# Fitting a minibinder to a dual specificity protein phosphatase

A protein surface that mixes charged and hydrophobic groups poses a problem for any binder. Covering its nonpolar patches releases water, but covering a charge is costly unless a partner replaces the water lost. The site considered here, on a dual specificity protein phosphatase from Branchiostoma, placed arginines and acidic residues among aromatic and aliphatic side chains. All structures and binding outcomes below were computed, and none came from an assay.

Target sequence: MATGTQTTNCYKTCPIEELYRGLRGSPFAKREMTDFSEICRNLLLGNESIAQDVSKLKSLGVTHVLNAAHGAIDVSKEYEKVGIEYLGVPADDVPTYNLKQHFEPAAAFINNAVKKGKVLVHCHVGYSRSPTLVAAYLMLYQELTAQESITLIRGKRFIGPNDGFLRQLCEFNDQLVEEGRLELP

Starting binder, a 66-residue minibinder: SNPNLTPEERRELEERYAELLEELAEAAKELAEAEADGEISDREDYHKDHRWGSTYEAASIVKNKL

Predicted starting complex, target first:
Amino acid sequence: MATGTQTTNCYKTCPIEELYRGLRGSPFAKREMTDFSEICRNLLLGNESIAQDVSKLKSLGVTHVLNAAHGAIDVSKEYEKVGIEYLGVPADDVPTYNLKQHFEPAAAFINNAVKKGKVLVHCHVGYSRSPTLVAAYLMLYQELTAQESITLIRGKRFIGPNDGFLRQLCEFNDQLVEEGRLELP
Amino acid sequence: SNPNLTPEERRELEERYAELLEELAEAAKELAEAEADGEISDREDYHKDHRWGSTYEAASIVKNKL
Repeated sequence: MATGTQTTNCYKTCPIEELYRGLRGSPFAKREMTDFSEICRNLLLGNESIAQDVSKLKSLGVTHVLNAAHGAIDVSKEYEKVGIEYLGVPADDVPTYNLKQHFEPAAAFINNAVKKGKVLVHCHVGYSRSPTLVAAYLMLYQELTAQESITLIRGKRFIGPNDGFLRQLCEFNDQLVEEGRLELP
Repeated sequence: SNPNLTPEERRELEERYAELLEELAEAAKELAEAEADGEISDREDYHKDHRWGSTYEAASIVKNKL
């Protein structure tokens, strides 16, 4: 017998249903996959296609790239030639992958990049892995709850992190509140 | 196009891509029907959206191999 996953009753400060609501978005929200979206000042969320278009990244003023799907295709030499700083995060888009281990270092990279220049945070399609890391940044450095972070990102881009990543964001929300690093609204 | 593909490999990837495009169209139709029928829960909407999104990603991966 397969064990059912109960995802909602373990989280004190962010029930997973709040993230489902945030992901649903407004009645007018589009389900459109674009190459990139500006989430907030100096922070772009996008796909592998825009990440590989180095001349376009330069024209957009991108100075930093966080690759949340670090793998076989490696454009870091091209980034180095044009002075783009790079961080690769190897992550699988599956519910059992521990993405939370990367939340703090990824968020720190993003925070530094938005202060100094402009960052592209991307994975293959910009739908699951990279939006989760952007949410972690918003929680840590803009002191938004997981729900507020997901809602903000969904207002700019169609996203849908897998259930495991949503649970990890809920866990992170509980952790940050317990540590006094995040206040509930 | 990928010049390293044999004709058989290209045919297989093209067939896989066509299948994924059909699945994507079906997922999009299911979403539209759910929206037209009124109130589905946020959890149900998430699972229909996620089916669409994951199928889109699979299709994109196959397309990039062509």

The binder lay against the target mainly through its second helix, with help from the first helix and the connecting loop. Each candidate was made from the best design so far, called the baseline, and compared with it. All changes were in the binder.

## Y46W

The Y46W candidate was predicted to bind far less strongly than the baseline. Y46, in the second helix, had nestled against the target's Y20, L23, D163 and L166, hydrogen bonding to the backbone of P161 and D163. With tryptophan, no reliable complex emerged. The larger ring, lacking the hydroxyl, probably fitted this recess poorly.

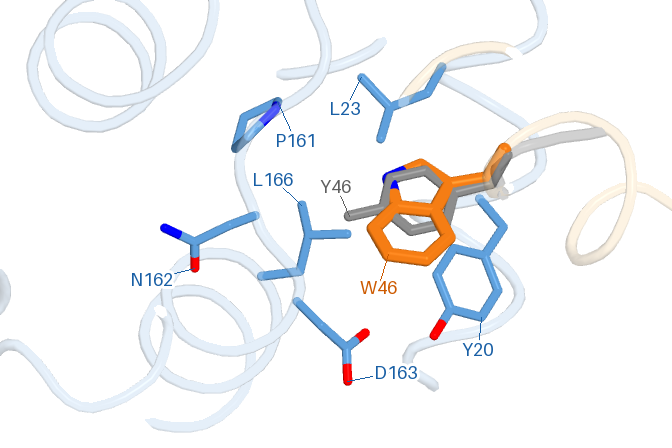
Y46W near target Y20, L23, P161, D163 and L166, with the old side chain gray, the new one orange and target residues blue. These views use one predicted model apiece and draw its polar contacts as dashes; the text goes by what most predictions agree on, which may be fewer bonds.

## Y46F+Y56L

Together, Y46F+Y56L decreased the predicted affinity. F46 still met the target's Y20, L23 and L166 but, without a hydroxyl, lost the backbone hydrogen bonds. Farther along the helix, Y56 had covered the target's M33 and V125, whereas leucine reached only M33. Either loss could have been responsible.

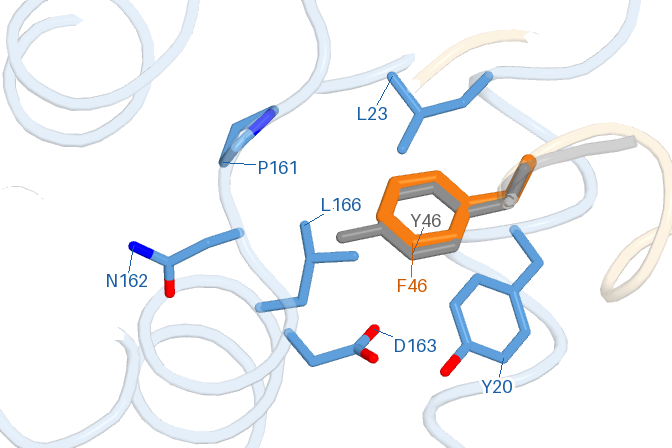
Y46F beside target Y20, L23, P161, D163 and L166.

## I40W+H50F

The I40W+H50F candidate looked like a large step backward in the predictions. Loop residue I40 had hydrogen bonded through its backbone to the target's R24. H50, in the second helix, had touched the target's N162 and hydrogen bonded to the G160 backbone, which a phenyl ring cannot do. The candidate could not be placed with confidence, and the two effects could not be separated.

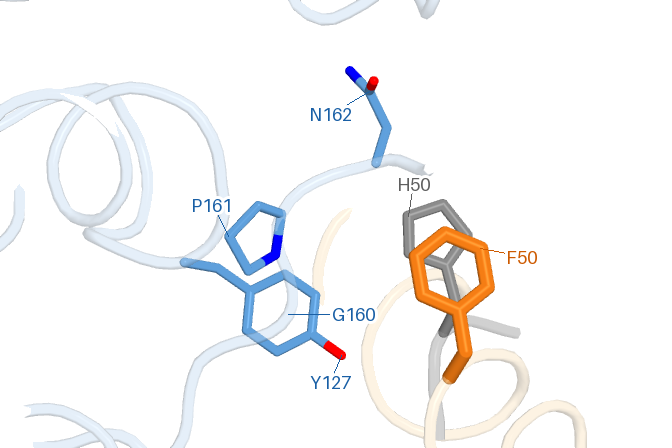
H50F near target Y127, G160, P161 and N162.

## Y56N

Y56N was flagged as probably binding much more loosely than the baseline, and its position on the target was uncertain. A short, polar amide was presumably a poor substitute for the ring that had covered the target's hydrophobic M33 and V125.

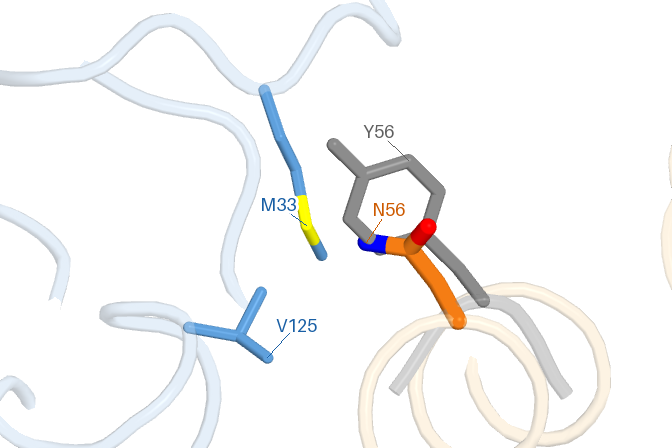
Y56N beside target M33 and V125.

## R43P

The affinity of R43P was estimated to be far below the baseline's, with no dependable binding geometry. R43, early in the second helix, had formed a salt bridge with the target's E17 while resting on and hydrogen bonding to Y20. Proline offers neither charge nor reach, and its rigid backbone may also have disturbed the helix.

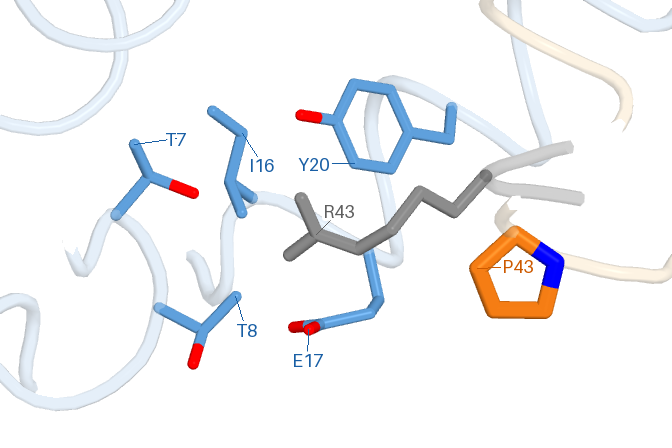
R43P laid onto the earlier design's pose, near target T7, E17 and Y20.

## D45F

The D45F candidate was predicted to bind more strongly and became the baseline. D45, in the second helix, had formed salt bridges with the target's R24 and R31. Phenylalanine gave these up but stayed against R24, while the binder's D49 gained a salt bridge to the target's R154. Arginine has a flat charged head and a hydrocarbon stem, both good partners for a ring, so this packing may have repaid the lost charge pairing.

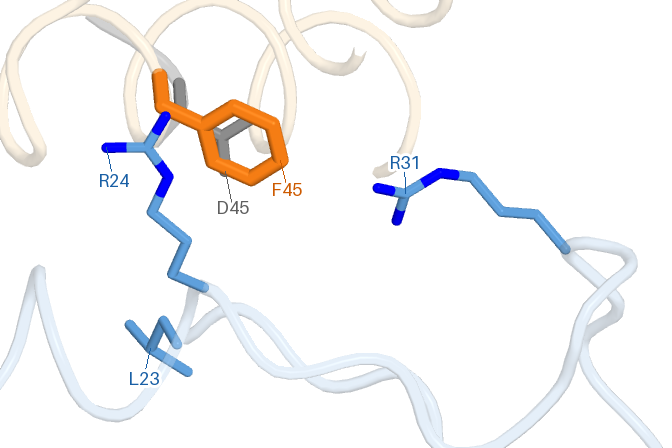
D45F near target L23, R24 and R31.

## Y46K

The Y46K change lowered the predicted affinity. Lysine retained tyrosine's contacts with the target's Y20, L23 and P161 backbone. It traded the hydrogen bond to the D163 backbone for a salt bridge with that residue and no longer reached L166. A flexible, charged chain apparently filled the recess less well than a rigid ring.

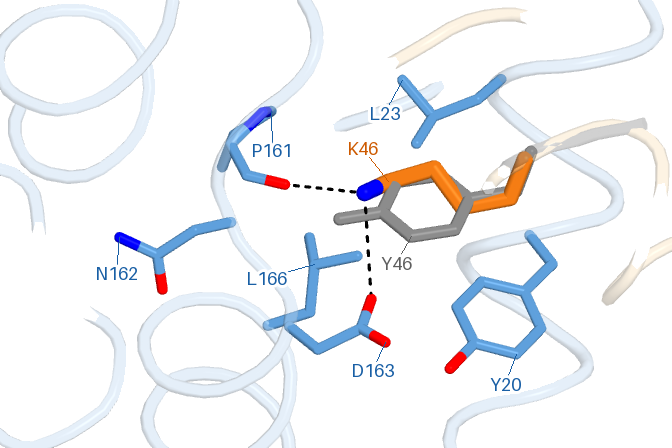
Y46K among target Y20, L23, P161, D163 and L166.

## G53L

In the predictions, G53L looked like an improvement, and it joined D45F in the baseline. Glycine, midway along the second helix, had only grazed the target's M33 and Y127. Leucine settled against these and against F158, I159 and G160. The binder's E57 also gained contact with the target's H124 and Y127, including a hydrogen bond to the latter, although binder H50 lost its bond to G160. Filling a hydrophobic gap was the likely benefit, perhaps aided by leucine's greater preference for helices.

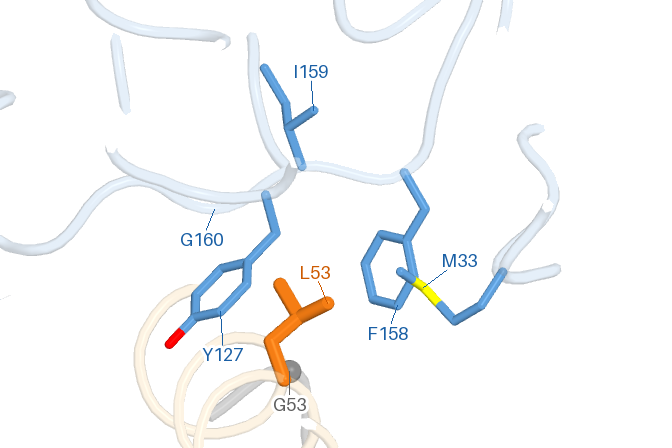
G53L among target M33, Y127, F158, I159 and G160.

## E35R+Y46K

E35R+Y46K was flagged as probably far looser than the baseline and yielded no credible complex. E35, in the first helix, had paired with the target's R31, so arginine would have turned attraction into repulsion. However, Y46K had already been unfavorable alone, and the share due to E35R remained unknown.

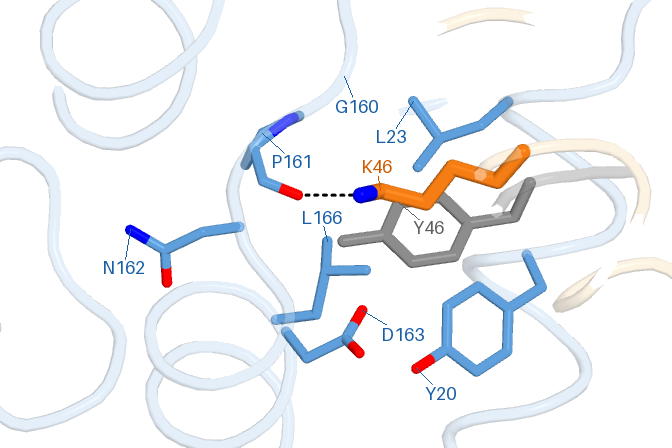
Y46K, from the E35R+Y46K candidate, near target Y20, L23, P161, D163 and L166.

## S60I

The affinity of S60I was estimated to be close to the baseline's, and the change was not kept. S60, late in the second helix, had hydrogen bonded to the target's H124, which isoleucine merely brushed. The binder's E57 took up a hydrogen bond to H124, possibly compensating, while L53 lost contact with the target's I159.

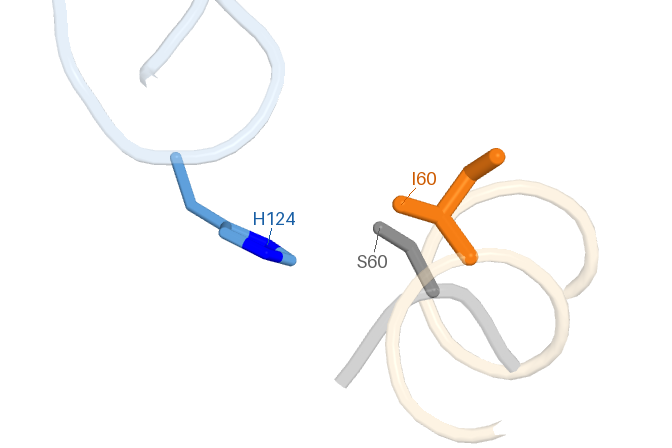
S60I beside target H124.

## R43K+W52F

The R43K+W52F candidate was predicted to bind more strongly and became the baseline. K43 still rested on the target's Y20 but lost arginine's hydrogen bond to it, along with the E17 salt bridge and contact with T7. In the same helix, W52 had by this stage touched only the target's M33, whereas F52 met F158 as well. Binder E57 lost its hydrogen bond to Y127. The smaller ring may have seated better, but neither change was tested alone.

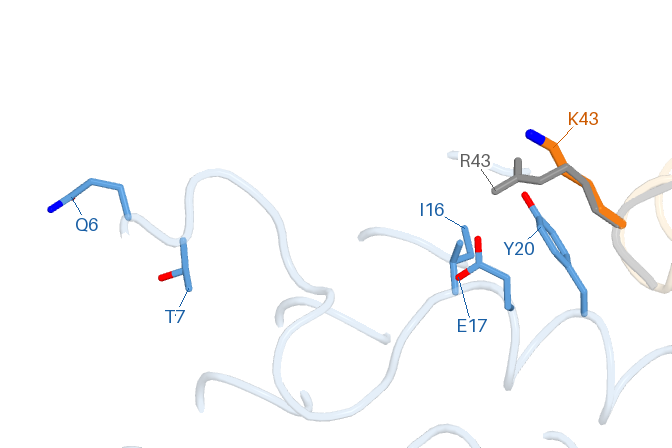
R43K near target T7, E17 and Y20.

## E57R

The E57R change sharply decreased the predicted affinity and left no trustworthy pose. E57, in the second helix, had lain against the target's H124, V125 and Y127, forming a salt bridge with R129 despite the like charge of nearby D93. Arginine might have complemented D93, but repulsion from R129 and added bulk probably mattered more.

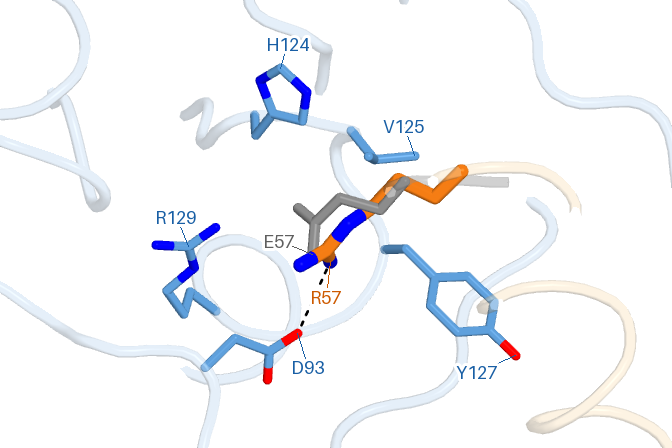
E57R near target D93, H124, V125, Y127 and R129.

## S54W

S54W looked like a major setback in the predictions, with no convincing placement on the target. S54, in the second helix, had only skimmed the target's Y127. That slight contact did not explain the result, although there may have been too little room for an indole.

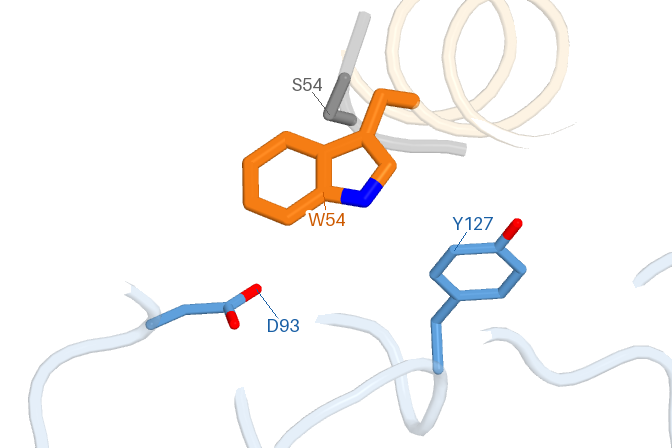
S54W near target D93 and Y127.

## D42N

D42N was flagged as probably indistinguishable from the baseline in binding and was not adopted. At the start of the second helix, both side chains lay against the target's Y20 and R21. Asparagine replaced aspartate's salt bridge to R24 with hydrogen bonds to R24 and E17, apparently an even exchange.

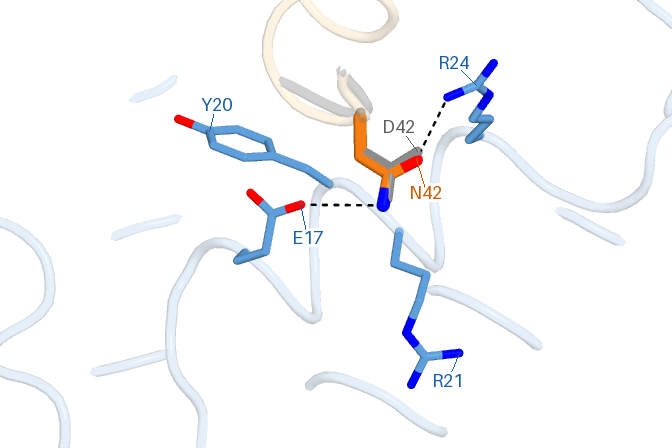
D42N among target E17, Y20, R21 and R24.

## Y56R+E57I

The affinity of Y56R+E57I was estimated to be much lower than the baseline's, and no reliable arrangement was found. The pair put a charge in place of the ring covering the target's M33 and V125 and removed the carboxylate paired with R129. Either could have accounted for the decline.

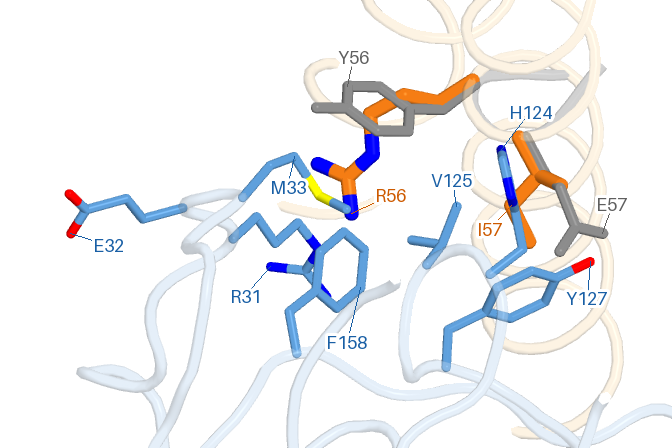
Y56R+E57I laid onto the earlier design's pose, near target M33, H124, V125, Y127 and F158.

## The resulting design

The best design carried R43K+D45F+W52F+G53L. It was predicted to bind far better than the starting binder, through a confidently modelled interface.

Final sequence: SNPNLTPEERRELEERYAELLEELAEAAKELAEAEADGEISDKEFYHKDHRFLSTYEAASIVKNKL

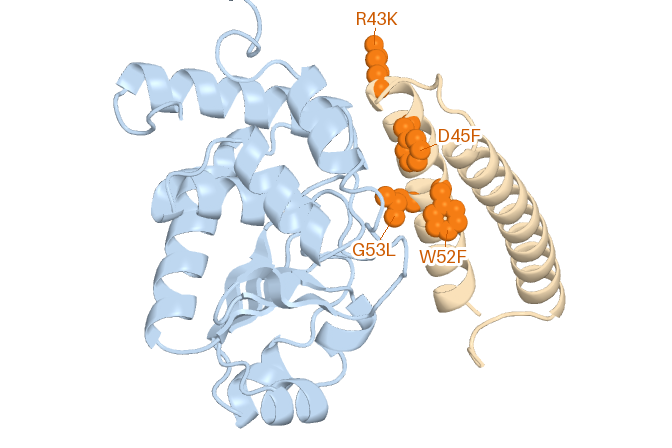
The final complex, with the target pale blue, the binder pale orange and side chains that differ from the start as orange spheres.

## What this target asks of a binder

The predictions favored a helix with well-fitted nonpolar side chains: leucine at binder position 53 against the target's M33, Y127, F158 and I159, and phenylalanine at 45 against R24 and R31. Phenylalanine at 52 and lysine at 43 were favored as a pair. Tyrosine was preferred at 46, where it combined packing with hydrogen bonds to the target backbone, and at 56, over the target's M33 and V125.

Glutamate at 57, facing the target's R129, was also preferred. The binder's E35 and D49 remained paired with the target's R31, though neither was tested alone. Positions 42 and 60 were more tolerant, accepting asparagine and isoleucine respectively.

The predictions argued against tryptophan at 46 or 54, lysine at 46, proline at 43, asparagine at 56 and arginine at 57. Added bulk was favored where a side chain had a surface to fit, and some salt bridges could be given up without a predicted loss of affinity.